Interviewer: The target is the NIF system FeS cluster assembly NifU N-terminal domain-containing protein from Gammaproteobacteria: MTGDPYSPMVRQYFVRTSHAGDLPNAVSVALDQQGVHLRLAGTQENGRIQALRFRAWGCPHVIAACECFCDHYEGRPVPELSAFRAGDIMRKLSVPVEKTGRILVLEDAVRSLGRSFCDSSASPSS

The starting antibody Fv, numbered sequentially along each chain, is: VH: QVQLVQSGAEVKKPGASVKVSCKASGYTSNSPKIHWVRQAPGQGLEWMGYINMVIGRTKYNEKFRGKATMTSDTSASTAYMELSSLRSDDTAVYYCARKIYLGDGLDYWGQGTTVTVSS VL: DIVMTQSPSTLSASVGDRVTITCKASQDDDNELAWYQQKPGKAPKLLISDTSKLASGVPSRFSGSGSGTEFTLTISSLQPDDFATYFCQQEDVFSWTFGQGTKLEIK

Predicted structure:
């Protein structure tokens, strides 16, 4: 039993964000809601996510959620982005329910990234 | 259906190297991470690290940093683990295994590769 | 690093017995726990994920529970097929830790 406001896993992800930063030649999406400013960027190859990066301004729960998402989704098939749910991350990281709105910003960004992957894979000139 | 098929048993002398392979099949919606787990004779399970087979990212148990090198060939759906400077206490069965999405636990295991180090 | 300690190390029991194996974490990290069964010469098989979720194809006589630092695996009515070694396992962001194992022997 701990009295800390952040779970150990939130703290570990927050202090070691290996997916924070920019990603050149990537599809990106940005949202600014619920006190969260979030940019999510990704590349794909052969239908699989090759790289994910984020930049986020928000509480440690948001930063940890973004890092956790990137860590678990790199290498996965692009269509799995549509199945991502904030609740799964919140359970994994023990995020308080009153912070749900902030984690839903990540869910929205992930869904938007998945849609943008599909748009960028189509040939608009044809 | 995910399956993990490992390379065959190896007998090596001290100081040699060995490279164990783990070929994954049925790899369409699963986590790309392949974990390596060691079990010395009569002993328990010891986590060695993982590799993300698609992007090549690795994490090592610090005990094995410098001893083990994990690589992958994405086009062949195969992960590799090389052990260097083998000693007799590296004799063990080496397993590859796959982790469930976001949940805990390693739900698919290779059959294991026995590495025997003796003079 | 978290140390996972199982008890007992060896357990002798009869067919039909209720058996309980305990796994203690050296600290409470709010992490979930997995249980594995391993028979001689075979790879481990996942029994329980997320502390209490039965893996596919695992008989309902197996159950898992616990929180914080103490977790249990229970076999409600021991069958001959359950003779094996059992491992608990917990993960954090940087490492995966197995308990030392519990060997279940049939009397």
């Amino acid at each position: 039993m701990t009295g800390d406001p952040y779970s150990p896993m939130v703290r570990q992800y927050f202090v070691r964000t290996s997916h924070a930063g920019d990603l050149p030649n990537a599809v990106s999406v940005a949202l600014d809601q619920q006190g969260v400013h979030l940019r999510l960027a990704g590349t794909q190859e052969n239908g699989r996510i090759q790289a994910l990066r984020f930049r986020a301004w928000g509480c440690p729960h948001v930063i940890a959620a973004c890092e956790c998402f990137c860590d678990h989704y790199e290498g996965r098939p692009v269509p799995e982005l549509s199945a991502f749910r904030a609740g799964d991350i919140m359970r994994k990281l023990s995020v308080p329910v009153e912070k749900t709105g902030r984690i839903l910003v990540l869910e929205d960004a992930v869904r938007s990234l998945g849609r943008s992957f599909c748009d960028s894979s189509a040939s608009p000139s044809s | 259906q995910v399956q993990l098929v490992q390379s065959g048993a190896e007998v090596k002398k001290p100081g040699a190297s060995v490279k164990v392979s783990c070929k994954a099949s049925g790899y369409t919606s699963n986590s790309p991470k392949i974990h390596w787990v060691r079990q010395a004779p009569g002993q328990g399970l010891e986590w060695m690290g993982y590799i993300n087979m698609v992007i090549g990212r690795t994490k090592y148990n610090e005990k094995f940093r410098g001893k083990a090198t994990m690589t992958s060939d994405t086009s062949a759906s195969t992960a590799y683990m090389e052990l260097s400077s083998l000693r007799s206490d590296d004799t063990a069965v080496y397993y590859c295994a796959r982790k469930i999405y976001l949940g805990d636990g390693l739900d698919y295991w290779g059959q294991g590769t026995t590495v025997t180090v003796s003079s | 690093d978290i140390v996972m300690t199982q008890s007992p190390s060896t357990l002798s029991a009869s067919v039909g017995d209720r058996v309980t194996i305990t796994c203690k974490a050296s600290q409470d990290d709010d992490n979930e726990l997995a249980w594995y069964q391993q028979k001689p010469g075979k790879a481990p098989k996942l029994l329980i994920s997320d502390t209490s979720k039965l893996a596919s194809g695992v008989p309902s006589r197996f159950s898992g529970s616990g929180s914080g630092t103490e977790f249990t695996l229970t076999i409600s009515s021991l069958q001959p097929d359950d003779f094996a070694t059992y491992f608990c396992q917990q993960e954090d962001v940087f490492s995966w830790t197995f308990g030392q194992g519990t060997k279940l022997e049939i009397k």

Designer: All structures and binding outcomes here are computational predictions, and none has been measured.

Interviewer: Give a verdict on heavy I55S with heavy R57G: tighter, looser, or the same binding?

Designer: Far looser than the start, by prediction. In CDR-H2, heavy I55 rests against target Q50 and E74, while heavy R57 forms a salt bridge with that glutamate. Serine gives up nonpolar bulk and glycine removes the charge, so either could hurt. The variant has no reliable placement on the target, leaving its new contacts unknown.

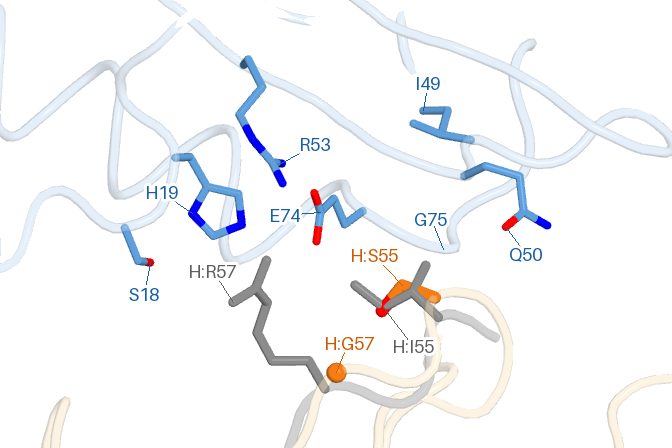
Heavy I55S and R57G near target Q50, R53 and E74, with old side chains gray, new ones orange and target residues blue. These views use one predicted model apiece and draw its polar contacts as dashes; some don't hold up in repeat predictions, and the text doesn't count them.

Interviewer: Does heavy N52K with heavy I55M do anything to binding at all?

Designer: Yes, it greatly weakens predicted binding. Heavy N52 hydrogen-bonds to the backbone of target E74, which heavy I55 also contacts. Lysine may be too long for that bond, and flexible methionine may fit less snugly than branched isoleucine, but the variant's pose is too uncertain to tell.

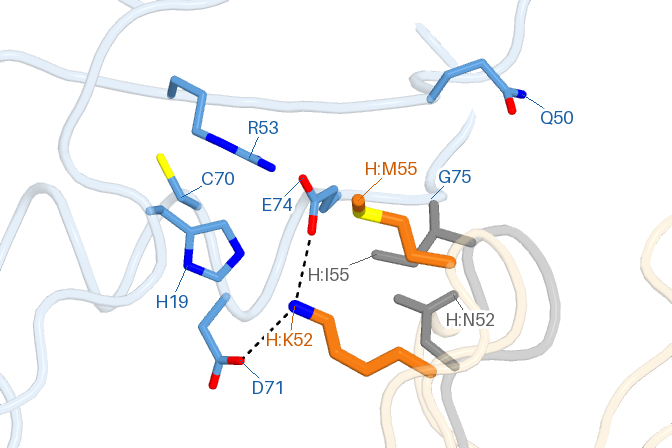
Heavy N52K and I55M with target Q50, D71 and E74.

Interviewer: How would heavy I55L with heavy L102H change the interaction with the target?

Designer: It would be expected to weaken it severely. Heavy L102, in CDR-H3, lies against target H72 and D88, and histidine puts a polar ring in its place. Leucine at heavy 55 stays nonpolar but branches differently. Without a dependable pose, I can't say which matters more.

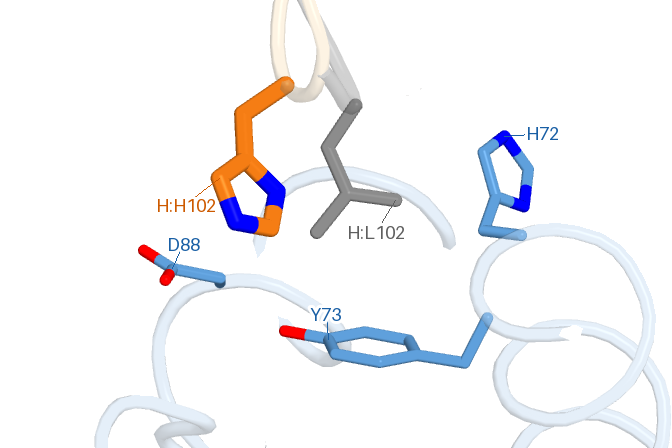
Heavy L102H, overlaid on the earlier design's pose, with target H72, Y73 and D88.

Interviewer: Tighter, looser, or the same for heavy N30E with light V93L?

Designer: About the same in the prediction, so the start remains the running best. Heavy 30, in CDR-H1, goes from grazing target R76 to making a backbone hydrogen bond with it. In CDR-L3, light L93 keeps valine's contacts with target Q12 and Y13 but loses M9. Elsewhere, heavy S29 engages target P77 and E80, while heavy K33 loses its hydrogen bond to the target D71 backbone. Gains and losses may cancel.

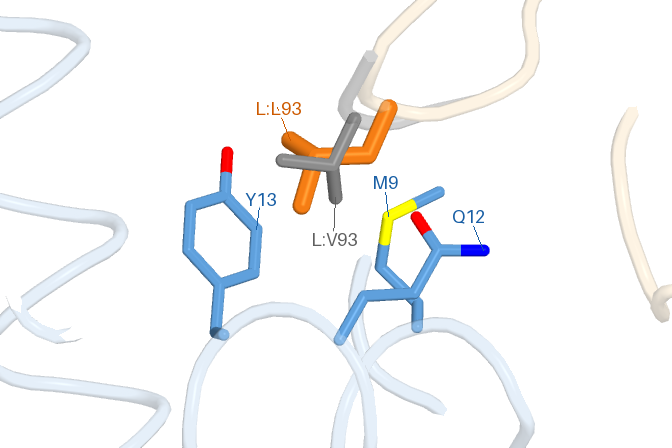
Light V93L with target M9, Q12 and Y13.

Interviewer: Does heavy P32E with light F94N affect binding?

Designer: Yes, it's predicted to weaken it. Heavy E32 keeps proline's contact with target G75 and adds a salt bridge to R76. However, light F94 lies against target Q12 and R16, and the smaller asparagine hardly reaches them. Losing the aromatic surface, or proline's rigidity, may outweigh the new charge pair.

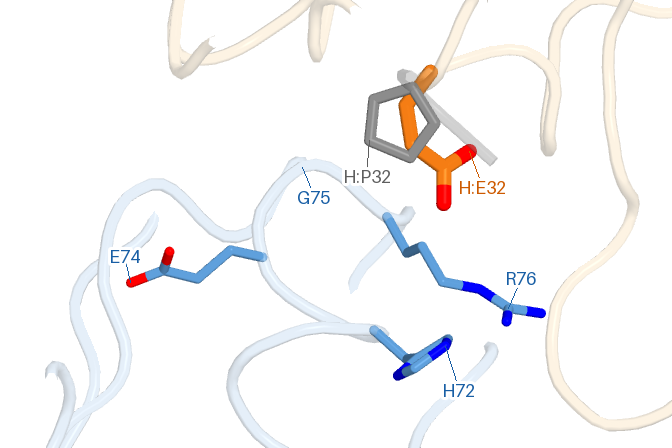
Heavy P32E with target G75 and R76.

Interviewer: How would light N31Q with light V93Y change the interaction?

Designer: It likely wouldn't, according to the prediction. Light 31 gives up only a faint contact with target M9. Tyrosine at light 93 trades target M9 for R16, retaining Y13 and the backbone hydrogen bond to Q12. A backbone bond needs no particular side chain, which may explain why valine, leucine and tyrosine all fit.

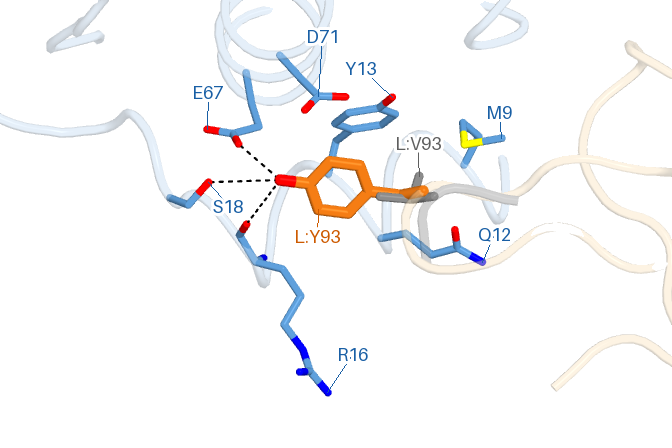
Light V93Y with target M9, Q12, Y13 and R16.

Interviewer: What's the verdict on heavy V54S with light D28L?

Designer: Looser, as modelled. Heavy V54, in CDR-H2, sits against target R48 and G75. Serine gains a hydrogen bond to the target G75 backbone but lets go of R48. Light 28 only brushes target P8 either way, so I suspect the new bond doesn't repay the lost packing.

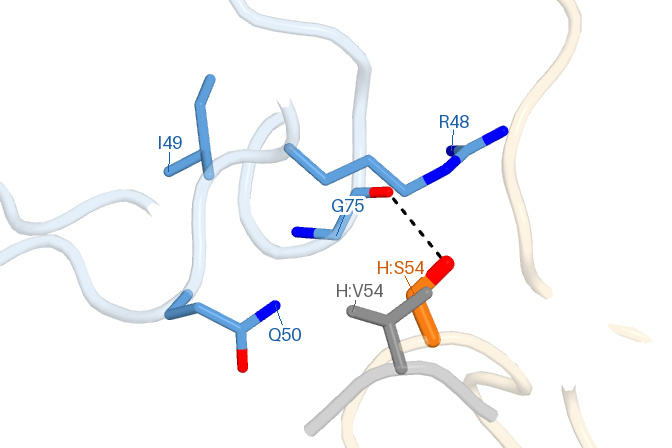
Heavy V54S with target R48 and G75.

Interviewer: Does heavy S29D with heavy V54K do anything?

Designer: Yes, computed binding weakens. Lysine preserves valine's contacts with target R48 and G75, but brings a positive charge close to that arginine. Repulsion is a plausible cause, since heavy 29 scarcely meets the target as either serine or aspartate.

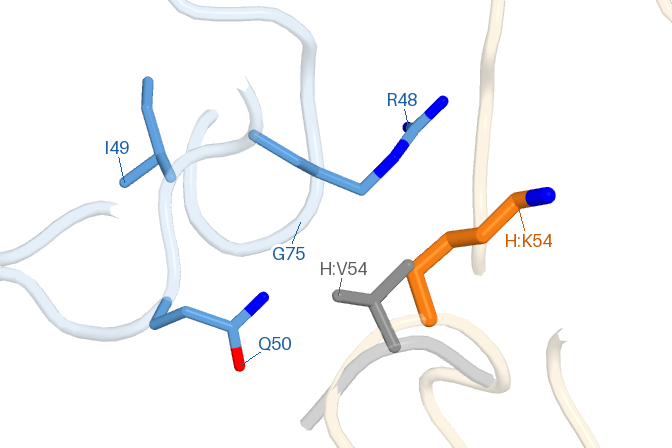
Heavy V54K with target R48 and G75.

Interviewer: How would heavy I55D with light D30Q change things?

Designer: It would sharply weaken predicted binding, and no trustworthy pose emerges. Light D30 only skims target S94 beforehand. Aspartate at heavy 55 would replace a nonpolar contact with a negative charge beside target E74, making it the likelier culprit, though neither mutation appears alone.

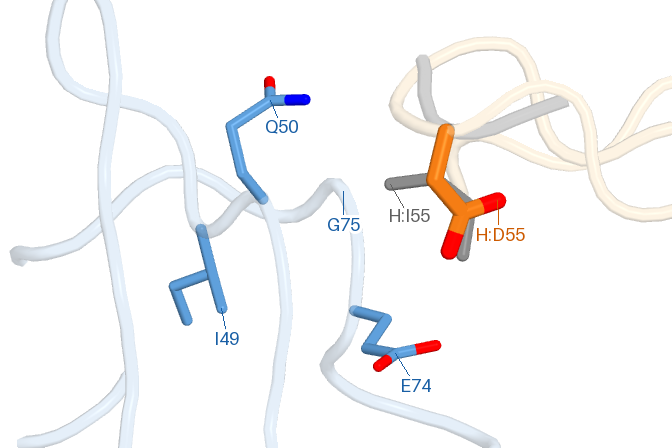
Heavy I55D, overlaid on the earlier design's pose, with target Q50 and E74.

Interviewer: Tighter, looser, or the same for heavy I55H with heavy Y101Q?

Designer: Much looser, by prediction. Histidine hydrogen-bonds to target E74 but loses isoleucine's contact with Q50, and heavy V54 comes away from target R48. In CDR-H3, heavy Y101 lies against target Y73 and R76 and hydrogen-bonds to Y73, whereas glutamine merely grazes H72 and R76. Both loops seem to pay for lost packing.

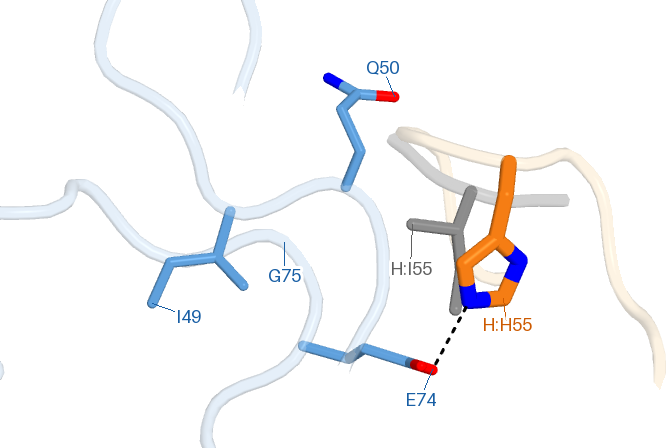
Heavy I55H with target Q50 and E74.

Interviewer: Does heavy N30V with heavy K99H do anything to binding?

Designer: Not really, it's predicted to be neutral. Heavy 30 loses only marginal contacts with target R76 and E80. Histidine at heavy 99 removes a positive charge near target K92 and lightly touches H72. Any relief may be offset by heavy K33 losing its hydrogen bond to the target D71 backbone.

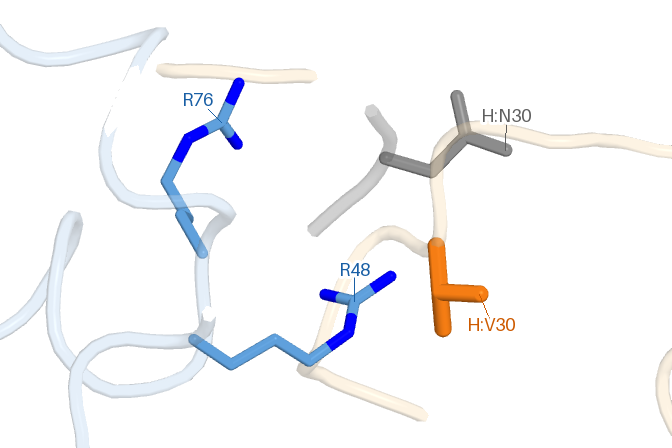
Heavy N30V with target R48 and R76.

Interviewer: How would heavy S29F with heavy N30S change the interaction?

Designer: It's expected to stay about the same, so the start is still the running best. Both original residues are peripheral. Heavy F29 now leans on target R48 with a backbone hydrogen bond, and heavy S30 hydrogen-bonds to target R76 and E80. The contacts don't explain why this brings no gain.

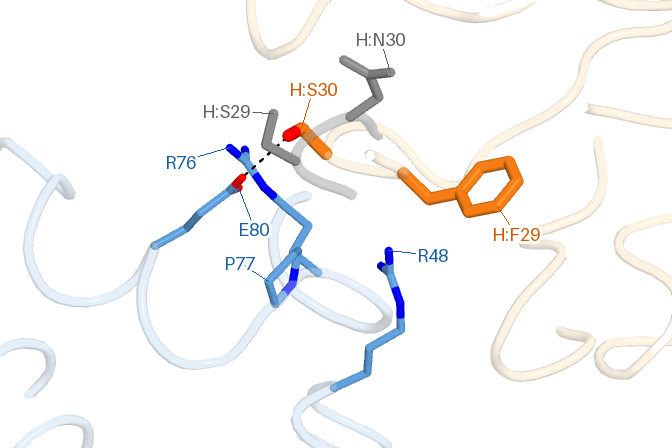
Heavy S29F and N30S with target R48, R76, P77 and E80.

Interviewer: Give a verdict on heavy V54Y with heavy Y101F.

Designer: Tighter, as predicted from the modelled complex, and this variant becomes the running best. Heavy Y54 covers target R48 and G75, as valine does. Heavy F101 loses the hydrogen bond to target Y73 but nestles against H72 as well as Y73 and R76, suggesting that the ring matters more than the hydroxyl. Light D30 also gains target P8. Against that, heavy K33 loses its bond to the target D71 backbone, light E91 its salt bridge to target K92, and light V93 its contact with target M9. Neither mutation can take sole credit.

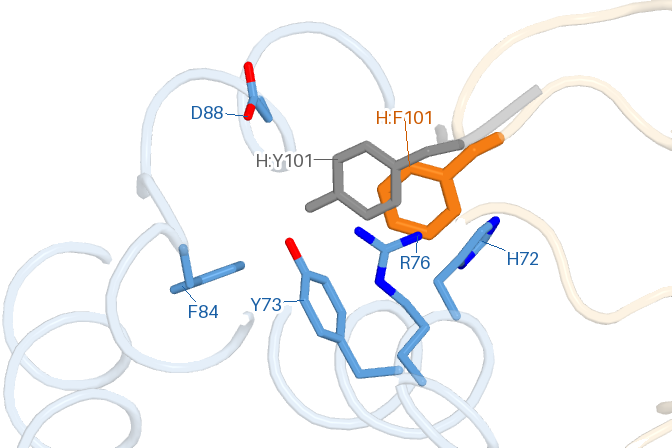
Heavy Y101F with target H72, Y73 and R76.

Interviewer: On that background, does heavy L102I with light D30P do anything?

Designer: Yes, it weakens modelled binding. Heavy L102 rests on target H72, whereas isoleucine, branching nearer the backbone, only brushes R91. Light D30 contacts target P8 and hydrogen-bonds to S94, and proline keeps neither interaction. A new hydrogen bond from light D92 to target Q12 apparently doesn't compensate.

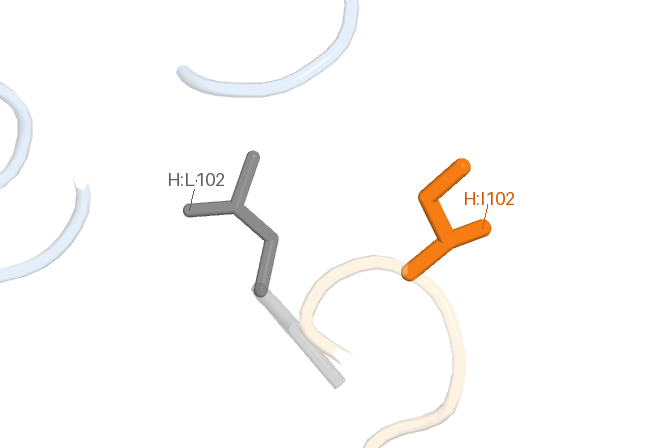
Heavy L102I, with the old binder overlaid on the new pose and no target residue close enough to draw.

Interviewer: How would heavy S29N with heavy I55P change the interaction?

Designer: It would be expected to weaken it. In the running best, heavy S29 sits against target P77, and heavy I55 against target Q50 and E74. Both replacements make only glancing contact, and proline may also constrain CDR-H2. Heavy K33 regains its bond to the target D71 backbone, but the variant is left behind.

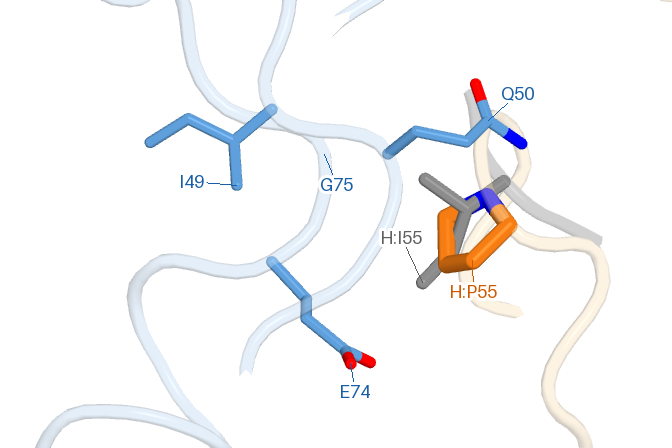
Heavy I55P with target Q50, E74 and G75.

Interviewer: Tighter, looser, or the same for heavy Y54V with light D29I?

Designer: Tighter in the prediction, and both mutations join the running best. Heavy 54 returns to valine, still against target R48 and G75. In CDR-L1, light I29 touches target P8 less than aspartate does, but light E32 now settles against target M9 and K92. Heavy K33 also recovers its bond to the target D71 backbone. The benefit may therefore be indirect, through how the loops sit.

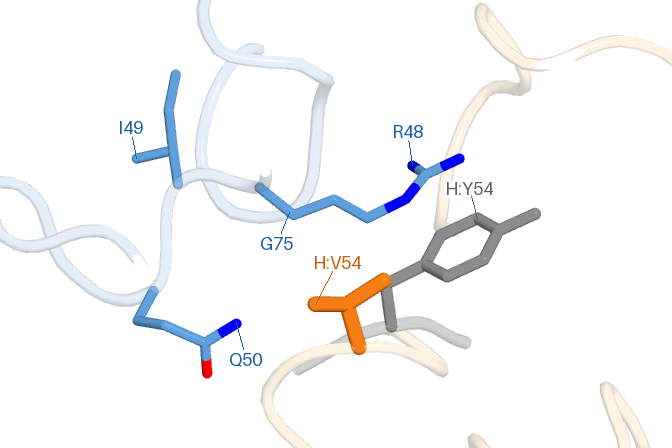
Heavy Y54V with target R48 and G75.

Interviewer: Does heavy G103S with heavy D104N do anything at all?

Designer: Yes, it strengthens predicted binding, and both are carried forward. In CDR-H3, heavy 103 only grazes target K92 before and after, while heavy 104 goes from no lasting contact to brushing that lysine. Serine may restrain the loop more than glycine, and asparagine removes a charge, but such slight contacts don't explain the gain.

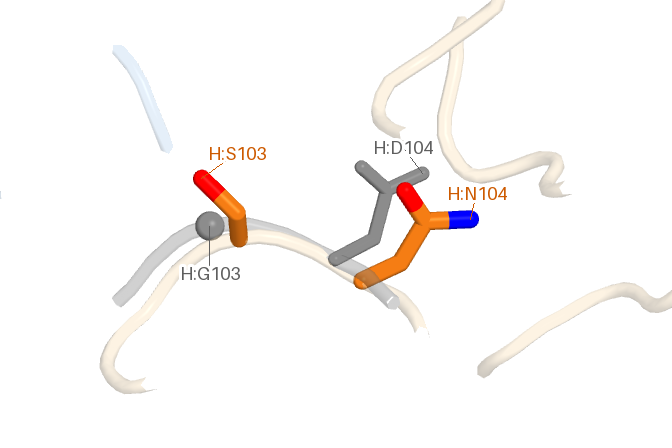
Heavy G103S and D104N, with no target residue close enough to draw.

Interviewer: Which design is best overall?

Designer: The one carrying heavy Y101F, G103S and D104N with light D29I. It is predicted to bind far better than the start, with a confidently modelled interface: VH: QVQLVQSGAEVKKPGASVKVSCKASGYTSNSPKIHWVRQAPGQGLEWMGYINMVIGRTKYNEKFRGKATMTSDTSASTAYMELSSLRSDDTAVYYCARKIFLSNGLDYWGQGTTVTVSS VL: DIVMTQSPSTLSASVGDRVTITCKASQDIDNELAWYQQKPGKAPKLLISDTSKLASGVPSRFSGSGSGTEFTLTISSLQPDDFATYFCQQEDVFSWTFGQGTKLEIK

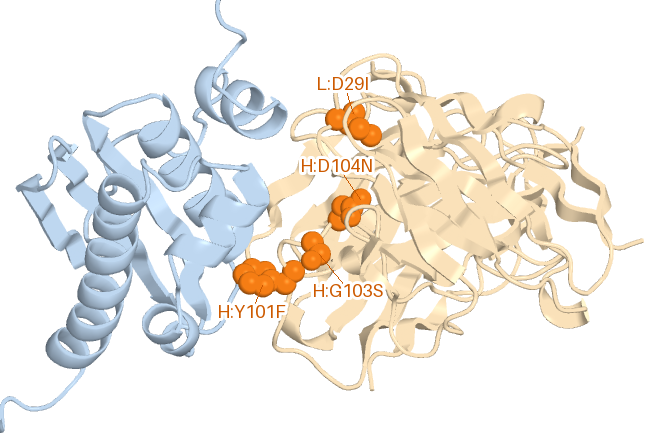
The final complex, with the target pale blue, the binder pale orange and side chains that differ from the start as orange spheres.

Interviewer: What does this target want from a binder?

Designer: The predictions favor a heavy chain fitted around target D71 to R76. That means positive charges at heavy 33 and 57 for target D71 and E74, and asparagine at heavy 52 for the target backbone. For packing, they favor isoleucine at heavy 55, valine or tyrosine at heavy 54, an aromatic ring at heavy 101 and leucine at heavy 102, followed by serine and asparagine.

On the light chain, they favor glutamates at 32 and 91 facing target K92, aspartate at light 30 for target S94, and phenylalanine at light 94 against target Q12 and R16. Light 93 and heavy 30 appear tolerant.

Because the mutations come in pairs, the warnings are inferences. Every variant replacing heavy I55 fares worse. The predictions also discourage a positive charge beside target R48, and trading close nonpolar or aromatic packing for small polar side chains, even when a new hydrogen bond appears.